Researcher: A lone arginine stands beside a patch of aromatic and aliphatic side chains at this site on the target, an ABM domain-containing protein from the Bacteroidota/Chlorobiota group.

The target sequence is MSIEYIRFKIGEEHQFNFVQAIREACKIIAAYPECLNYEIIQCEEDTTLFVWRIAWTSTDAHLNGFRKDKIFEPFYQLMQPFISFIQEMNHYNKIV

The starting 68-residue minibinder is MKKRKKLSKSERKRYKSILDWYIDYYIFLKKRGKLNSKTETEVLKDIRELMPPLNKDEAKEILRKLSE

Modeller: All the structures and outcomes here come from prediction, not from experiment. The binder lays its first helix across the site, with nonpolar residues in the middle and charged ones around them. Each variant is compared with the parent sequence, meaning the best design so far.

Researcher: What happens with Lys13 to Arg, Asp24 to Glu, Arg32 to Glu and Lys34 to Leu in the binder?

Modeller: Lys13 grazes target Asn90, Asp24 and Lys34 form salt bridges with target Arg67 and Glu73, and Arg32 hydrogen-bonds to the target's Lys68 backbone. Predicted affinity falls sharply, and no reliable pose emerges. Replacing positive charges near Glu73 with an acid and a hydrocarbon may contribute.

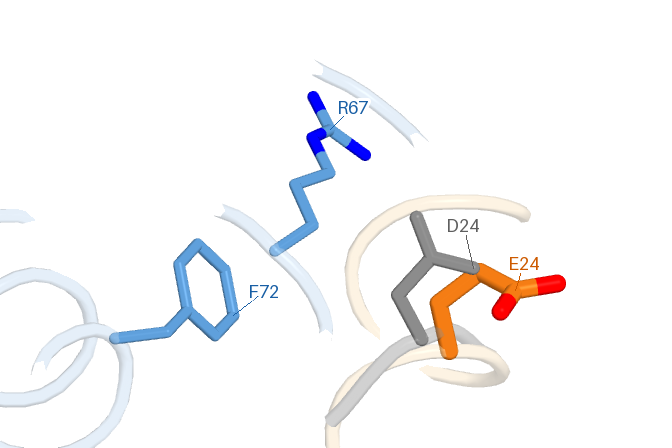
Asp24 to Glu is shown near target Arg67 and Phe72, with the old side chain gray, the new one orange and target residues blue. Each close-up shows one of several predicted models, with close polar atoms joined by dashes; the text goes by what most predictions agree on, which may be fewer bonds.

Researcher: And Ser17 to Trp with Trp21 to Tyr?

Modeller: Ser17 just reaches target Met89, while Trp21 nestles among target Arg67, Phe75, Tyr76, Met79, Ile83 and Ile86. This variant comes out far behind in the prediction. Its placement is uncertain, but a bulky ring at 17 might crowd the interface, or a hydroxyl at 21 might suit the greasy pocket poorly.

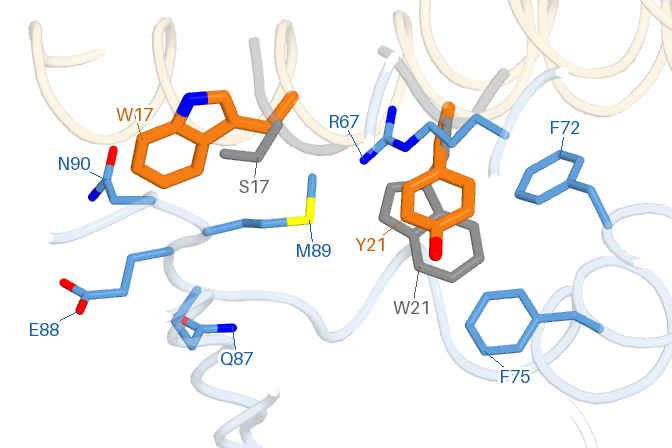
Trp21 to Tyr and Ser17 to Trp appear with target Arg67, Phe72, Phe75 and Met89.

Researcher: What about Asp20 to Phe, Asp24 to Thr, Arg32 to Gln and Lys34 to Arg?

Modeller: Asp20 brushes target Arg67 and Asp24 pairs with it, while Arg32 and Lys34 hold target Lys68 and Glu73. Predicted binding is greatly reduced, without a dependable pose. Removing both acids beside Arg67 is one plausible cause.

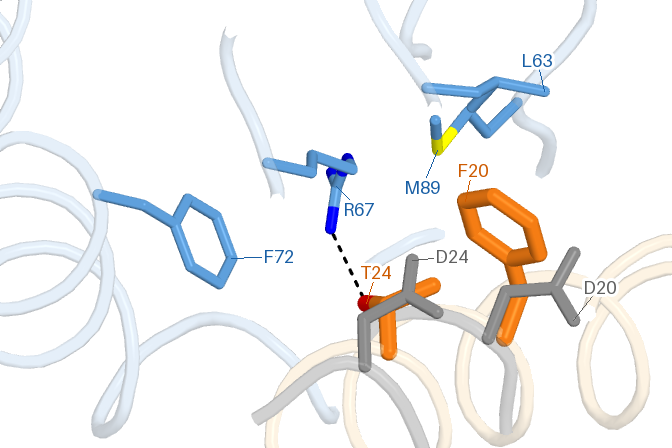
Asp24 to Thr and Asp20 to Phe are drawn with target Leu63, Arg67, Phe72 and Met89.

Researcher: Take Tyr25 to Met, Phe28 to Asp, Arg32 to His and Lys34 to Asn.

Modeller: Tyr25 lies against target Phe72, Glu73 and Tyr76, and Phe28 against target Lys68, Lys70, Phe72 and Glu73, next to the polar links from Arg32 and Lys34. The variant is predicted to bind far more weakly. No clear arrangement results, perhaps because so many neighbouring contacts change together.

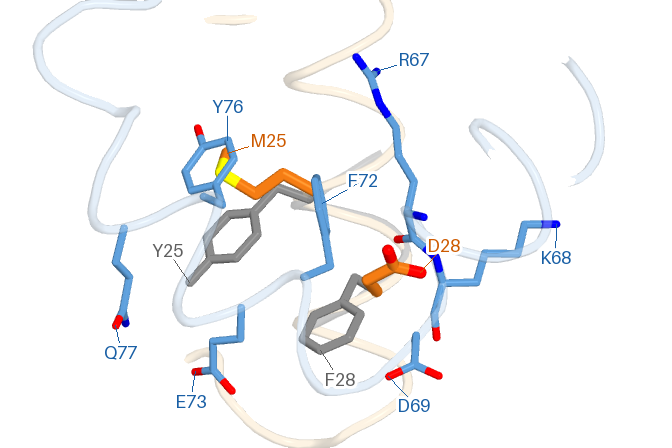
Phe28 to Asp and Tyr25 to Met are overlaid on the parent pose near target Lys68, Phe72, Glu73 and Tyr76.

Researcher: How do Ser17 to Thr, Asp46 to His, Met51 to Gln and Lys60 to Arg fare?

Modeller: Ser17 skims target Met89, and the others make no lasting contact. Predicted binding is improved, and this becomes the parent sequence. His46, on the second helix, rests against target Gln80 and hydrogen-bonds to it. Tyr25 gains a hydrogen bond to target Gln77, and Thr17 lightly touches target Ile86 and Met89. The new foothold at Gln80 probably helps, though no substitution is isolated.

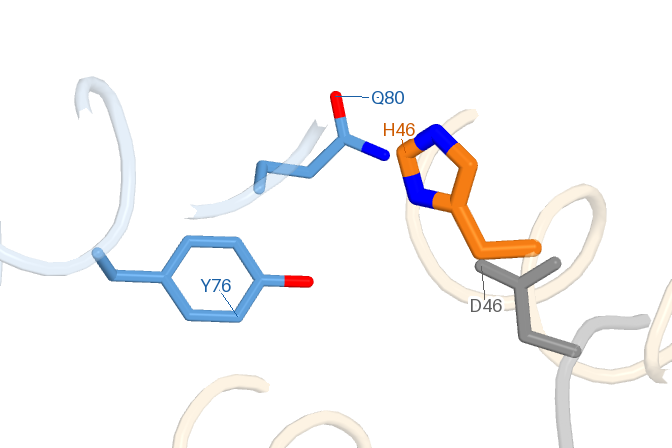
Asp46 to His is shown beside target Tyr76 and Gln80.

Researcher: What follows from Ile18 to Thr, Phe28 to Ala, Arg32 to Asn and Lys34 to Tyr?

Modeller: Ile18 sits on target Ile83 and Ser84, Phe28 and Arg32 meet target Lys68 and Lys70, and Lys34 pairs with target Glu73. Predicted affinity falls steeply. Asn32 keeps the arginine's contacts, but the binder shifts, the Glu73 salt bridge disappears, and Arg14 loses its hydrogen bonds to the target backbone. Together the substitutions seem to unseat the helix.

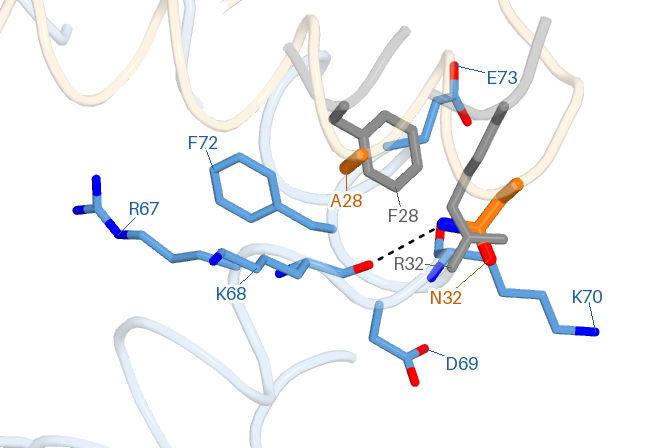
Phe28 to Ala and Arg32 to Asn appear with target Lys68, Lys70, Phe72 and Glu73.

Researcher: And Arg14 to Asn with Tyr25 to Val?

Modeller: Arg14 hydrogen-bonds to the backbone of target Ser84 and Ile86, and Tyr25 spans target Phe72, Glu73, Tyr76 and Gln77. The pair comes out far behind in the prediction. Asn14 bonds to the target's Gln87 backbone instead, and Val25 retains only Phe72 and Tyr76. The shorter side chains probably lack the necessary reach.

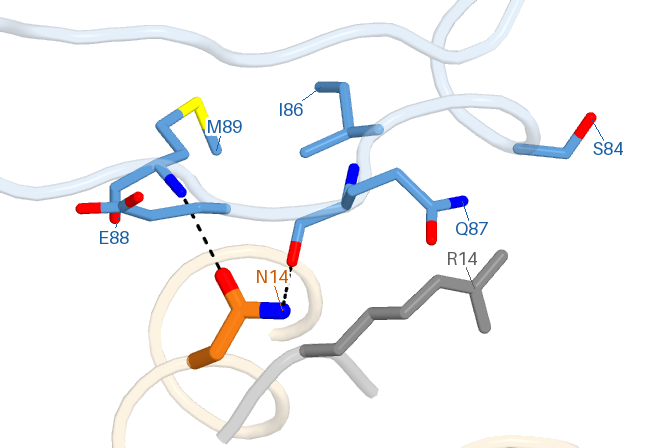
Arg14 to Asn is drawn with target Ser84, Ile86 and Gln87.

Researcher: What about Lys3 to Asn and Lys9 to Arg?

Modeller: Neither Lys3, in the opening loop, nor Lys9, early in the first helix, steadily touches the target. Predicted binding is essentially unchanged, so the parent sequence stays. The replacements also remain clear of the target, which likely explains the result.

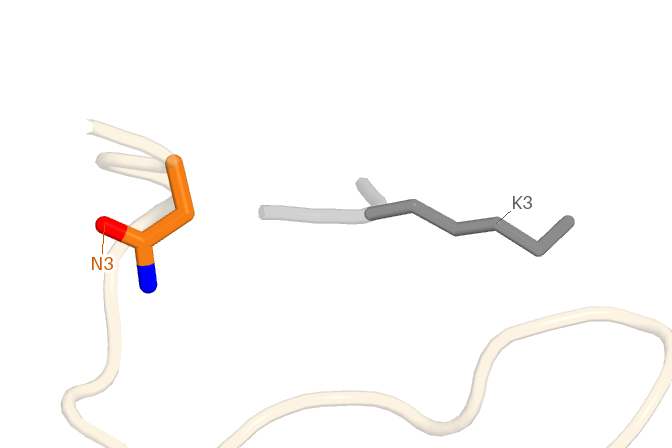
Lys3 to Asn is shown with the old binder overlaid on the new pose and no target residue nearby.

Researcher: Consider Lys13 to Arg, Arg14 to Phe, Tyr25 to Ile and Arg32 to Asn.

Modeller: In the parent sequence all four make hydrogen bonds, Lys13 to target Asn90, Tyr25 to target Gln77, and the arginines to the target backbone. Much weaker binding is predicted, with no trustworthy pose. Phenylalanine and isoleucine side chains cannot donate such bonds, which may be part of the reason.

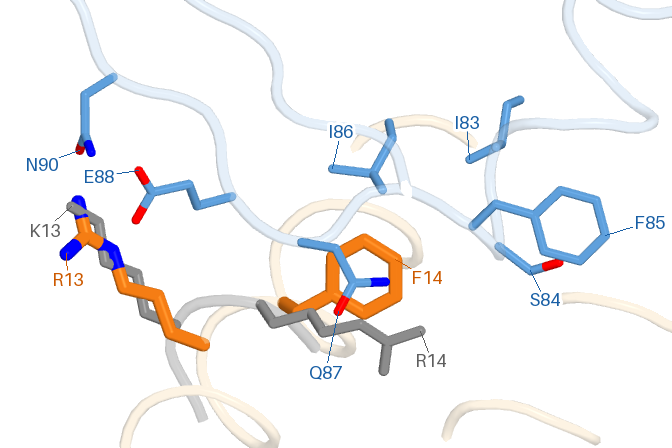
Arg14 to Phe and Lys13 to Arg are superimposed on the parent pose near target Ser84, Ile86, Gln87 and Asn90.

Researcher: What of Thr17 to Asp, Asp24 to Glu, Phe28 to Tyr and His46 to Ile?

Modeller: Thr17 grazes target Ile86 and Met89, Asp24 pairs with target Arg67, Phe28 lies around target Lys70 and Phe72, and His46 bonds to target Gln80. Predicted binding is strongly reduced, and the pose is unresolved. Isoleucine cannot keep the Gln80 bond, though even the conservative substitutions could share the blame.

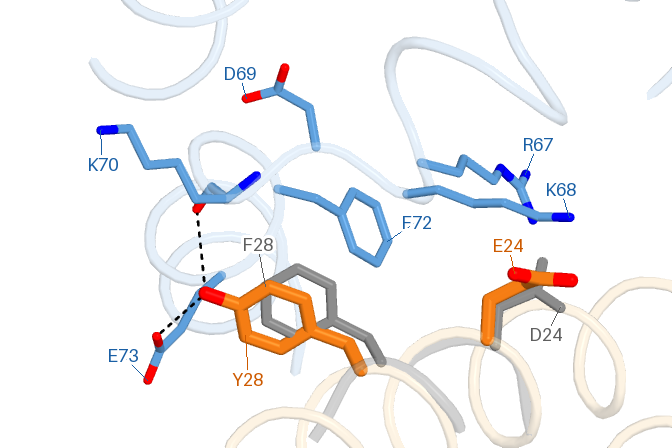
Phe28 to Tyr and Asp24 to Glu appear beside target Arg67, Lys68, Phe72 and Glu73.

Researcher: And Arg14 to Phe, Trp21 to Gln, Tyr25 to Met and Lys34 to Arg?

Modeller: Arg14 grips the target backbone, Trp21 fills the nonpolar pocket, and Tyr25 and Lys34 both meet target Glu73. Predicted affinity falls a long way. No convincing complex forms, possibly because a polar amide suits the pocket badly while flanking hydrogen bonds are also removed.

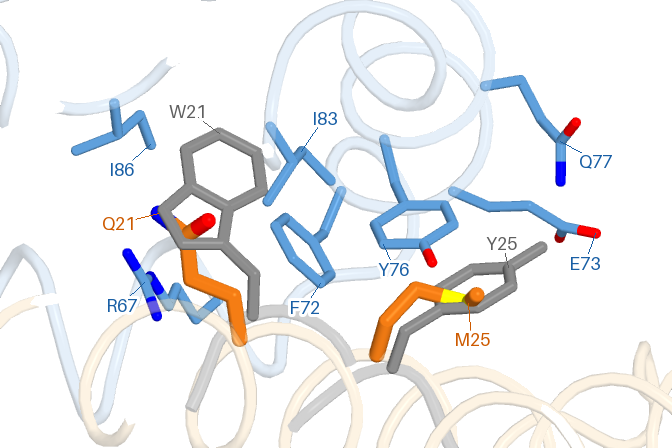
Trp21 to Gln and Tyr25 to Met are placed on the parent pose among target Arg67, Phe72, Tyr76 and Ile83.

Researcher: How about Arg14 to Gln with Tyr22 to Leu?

Modeller: Besides its backbone bonds, Arg14 lies along target Ile86 and Gln87, while Tyr22 leans on target Tyr76 and Ile83. This variant is predicted to bind much more weakly and has no settled pose. Glutamine lacks arginine's charge and length, and leucine lacks a flat ring, so either could matter.

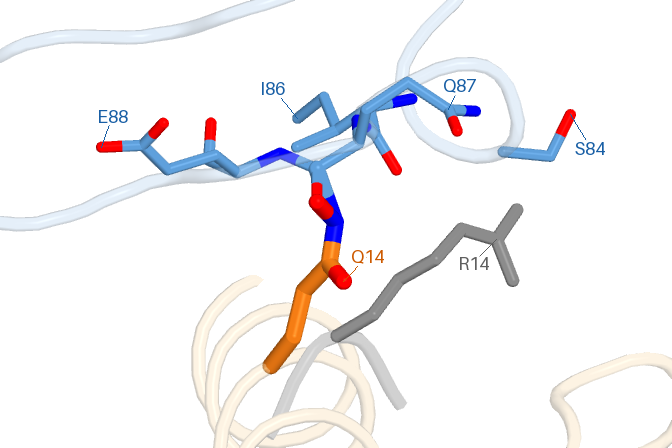
Arg14 to Gln is shown with target Ser84, Ile86, Gln87 and Glu88.

Researcher: What do Phe28 to Gly and Lys31 to Arg do?

Modeller: Phe28 touches target Lys68, Lys70, Phe72 and Glu73, whereas Lys31 has no stable partner. The variant comes out ahead in the prediction and becomes the parent sequence. Neither new residue steadily contacts the target, but Trp21 gains target Phe72 as Tyr25 loses it, Leu29 reaches target Glu73, and Asp20 makes a backbone hydrogen bond with target Arg67. Removing the ring may let its neighbours settle closer, although Arg31 could contribute.

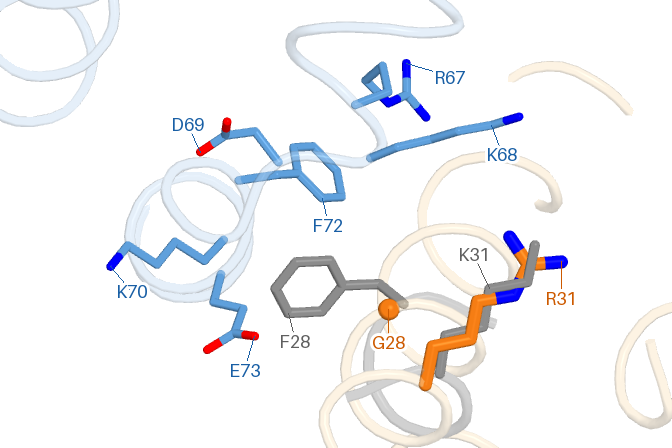
Phe28 to Gly and Lys31 to Arg are drawn with target Lys68, Lys70, Phe72 and Glu73.

Researcher: And Lys13 to Leu with Arg32 to Gln?

Modeller: Lys13 bonds to target Asn90, and Arg32 now has a salt bridge to target Glu73 as well as its bond to the target's Lys68 backbone. Predicted binding is heavily reduced. Leu13 only brushes Asn90, and Gln32 merely rests on target Lys70. Losing polar links at both ends of the interface is the likely cost.

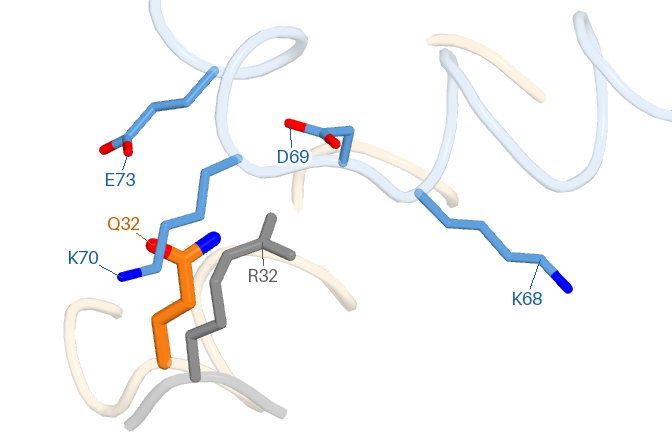
Arg32 to Gln appears with target Lys68, Asp69, Lys70 and Glu73.

Researcher: Take Thr17 to Tyr, Ile18 to Met, Tyr25 to Ser and Leu29 to Arg.

Modeller: Thr17 skims target Ile86 and Met89, Ile18 covers target Ile83 and Ser84, and Tyr25 and Leu29 share target Glu73. The prediction puts this variant far behind, with its position undetermined. Crowding at 17 or lost packing at 25 might be responsible.

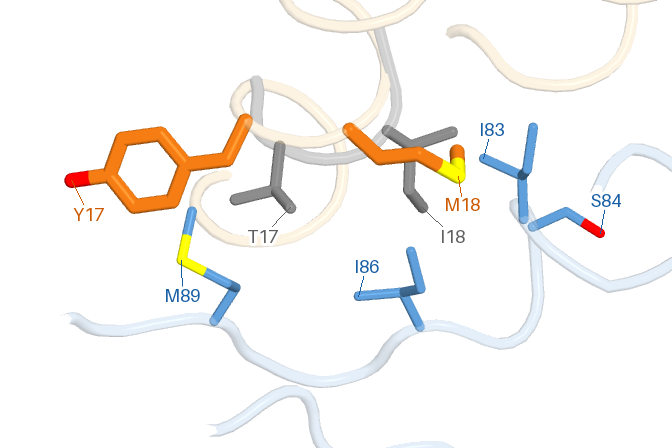
Ile18 to Met and Thr17 to Tyr are overlaid on the parent pose beside target Ile83, Ser84, Ile86 and Met89.

Researcher: What happens with Asp24 to Asn and Tyr25 to Asn?

Modeller: Asp24 pairs with target Arg67, and Tyr25 contacts target Glu73, Tyr76 and Gln77. There is a large fall in predicted affinity. Asn24 touches target Phe72 instead, Asn25 keeps only Tyr76, and the backbone hydrogen bonds involving binder Asp20 and Arg32 vanish. A small neutral amide apparently cannot replace the charge, the ring, or both.

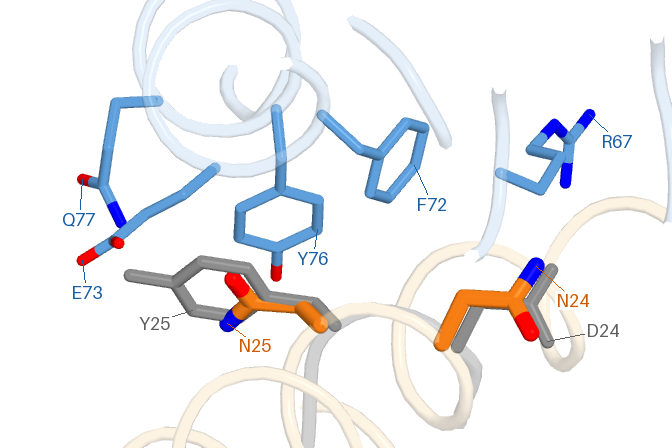
Tyr25 to Asn and Asp24 to Asn are shown with target Arg67, Phe72, Tyr76 and Gln77.

Researcher: How do Trp21 to Leu and Tyr22 to His fare?

Modeller: Trp21 touches target Arg67, Phe72, Phe75, Tyr76, Met79, Ile83 and Ile86, with Tyr22 alongside on Tyr76 and Ile83. Predicted binding is about the same, and the parent sequence is kept. Leu21 holds only Arg67, Phe72 and Ile83, but His22 preserves the tyrosine's packing and adds a hydrogen bond to Tyr76. That bond may offset the smaller, still nonpolar residue in the pocket.

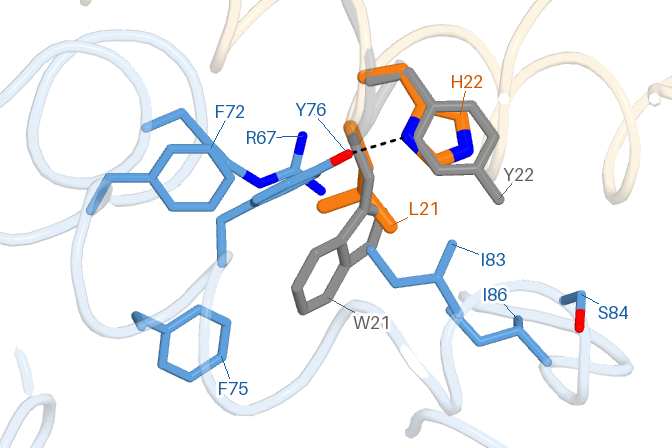
Trp21 to Leu and Tyr22 to His appear among target Arg67, Phe72, Tyr76 and Ile83.

Researcher: And Tyr22 to Glu, Leu29 to Tyr, Arg32 to Met and Lys34 to Arg?

Modeller: Tyr22 rests on target Tyr76 and Ile83, and the other three converge on target Glu73. Predicted binding is greatly reduced, with no credible pose. Placing a charge against the nonpolar patch, or giving up Arg32's polar contacts, could explain it.

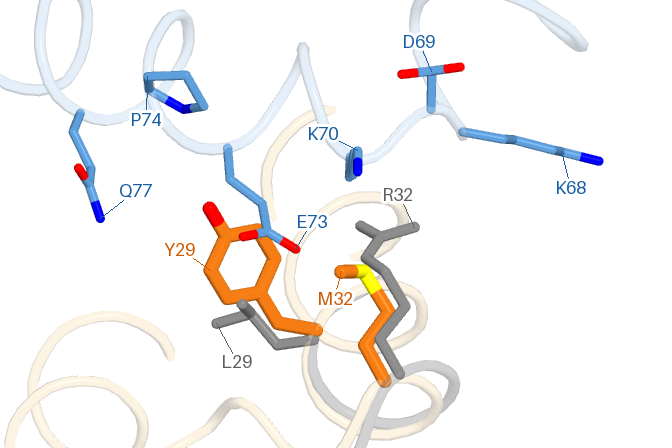
Arg32 to Met and Leu29 to Tyr are superimposed on the parent pose near target Lys68, Lys70, Glu73 and Gln77.

Researcher: Which design is best overall?

Modeller: It is the one carrying Ser17 to Thr, Asp46 to His, Met51 to Gln and Lys60 to Arg, followed by Phe28 to Gly and Lys31 to Arg. It is predicted to bind far more tightly than the start, with a confidently modelled interface.

Its sequence is MKKRKKLSKSERKRYKTILDWYIDYYIGLKRRGKLNSKTETEVLKHIRELQPPLNKDEAREILRKLSE

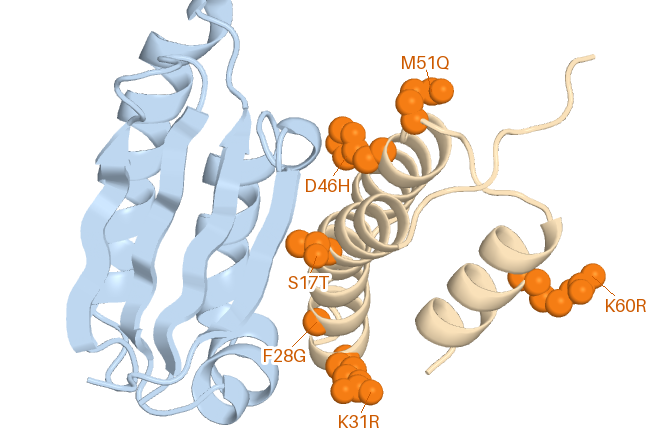
The final complex shows the target in pale blue and the binder in pale orange, with side chains that differ from the start as orange spheres.

Researcher: So what does this target want from a binder?

Modeller: The predictions favor a helix that presents Ile18, Trp21, Tyr22 and Tyr25 to the surface around target Tyr76 and Ile83. Leucine at 21 is tolerated together with histidine at 22. Around that core they favor Arg14 for the backbone of target Ser84 and Ile86, Lys13 for target Asn90, Asp24 for target Arg67, and Arg32 and Lys34 for target Glu73. Histidine at 46, facing target Gln80, and glycine at 28 each belong to an improved variant.

They disfavor variants that strip those charges, replace Arg14 or Arg32, or trade Tyr25's ring for a smaller side chain. Because the substitutions come in groups, each single-position preference is an inference, but the favored pattern is a nonpolar centre with well-placed charges and hydrogen bonds at both ends.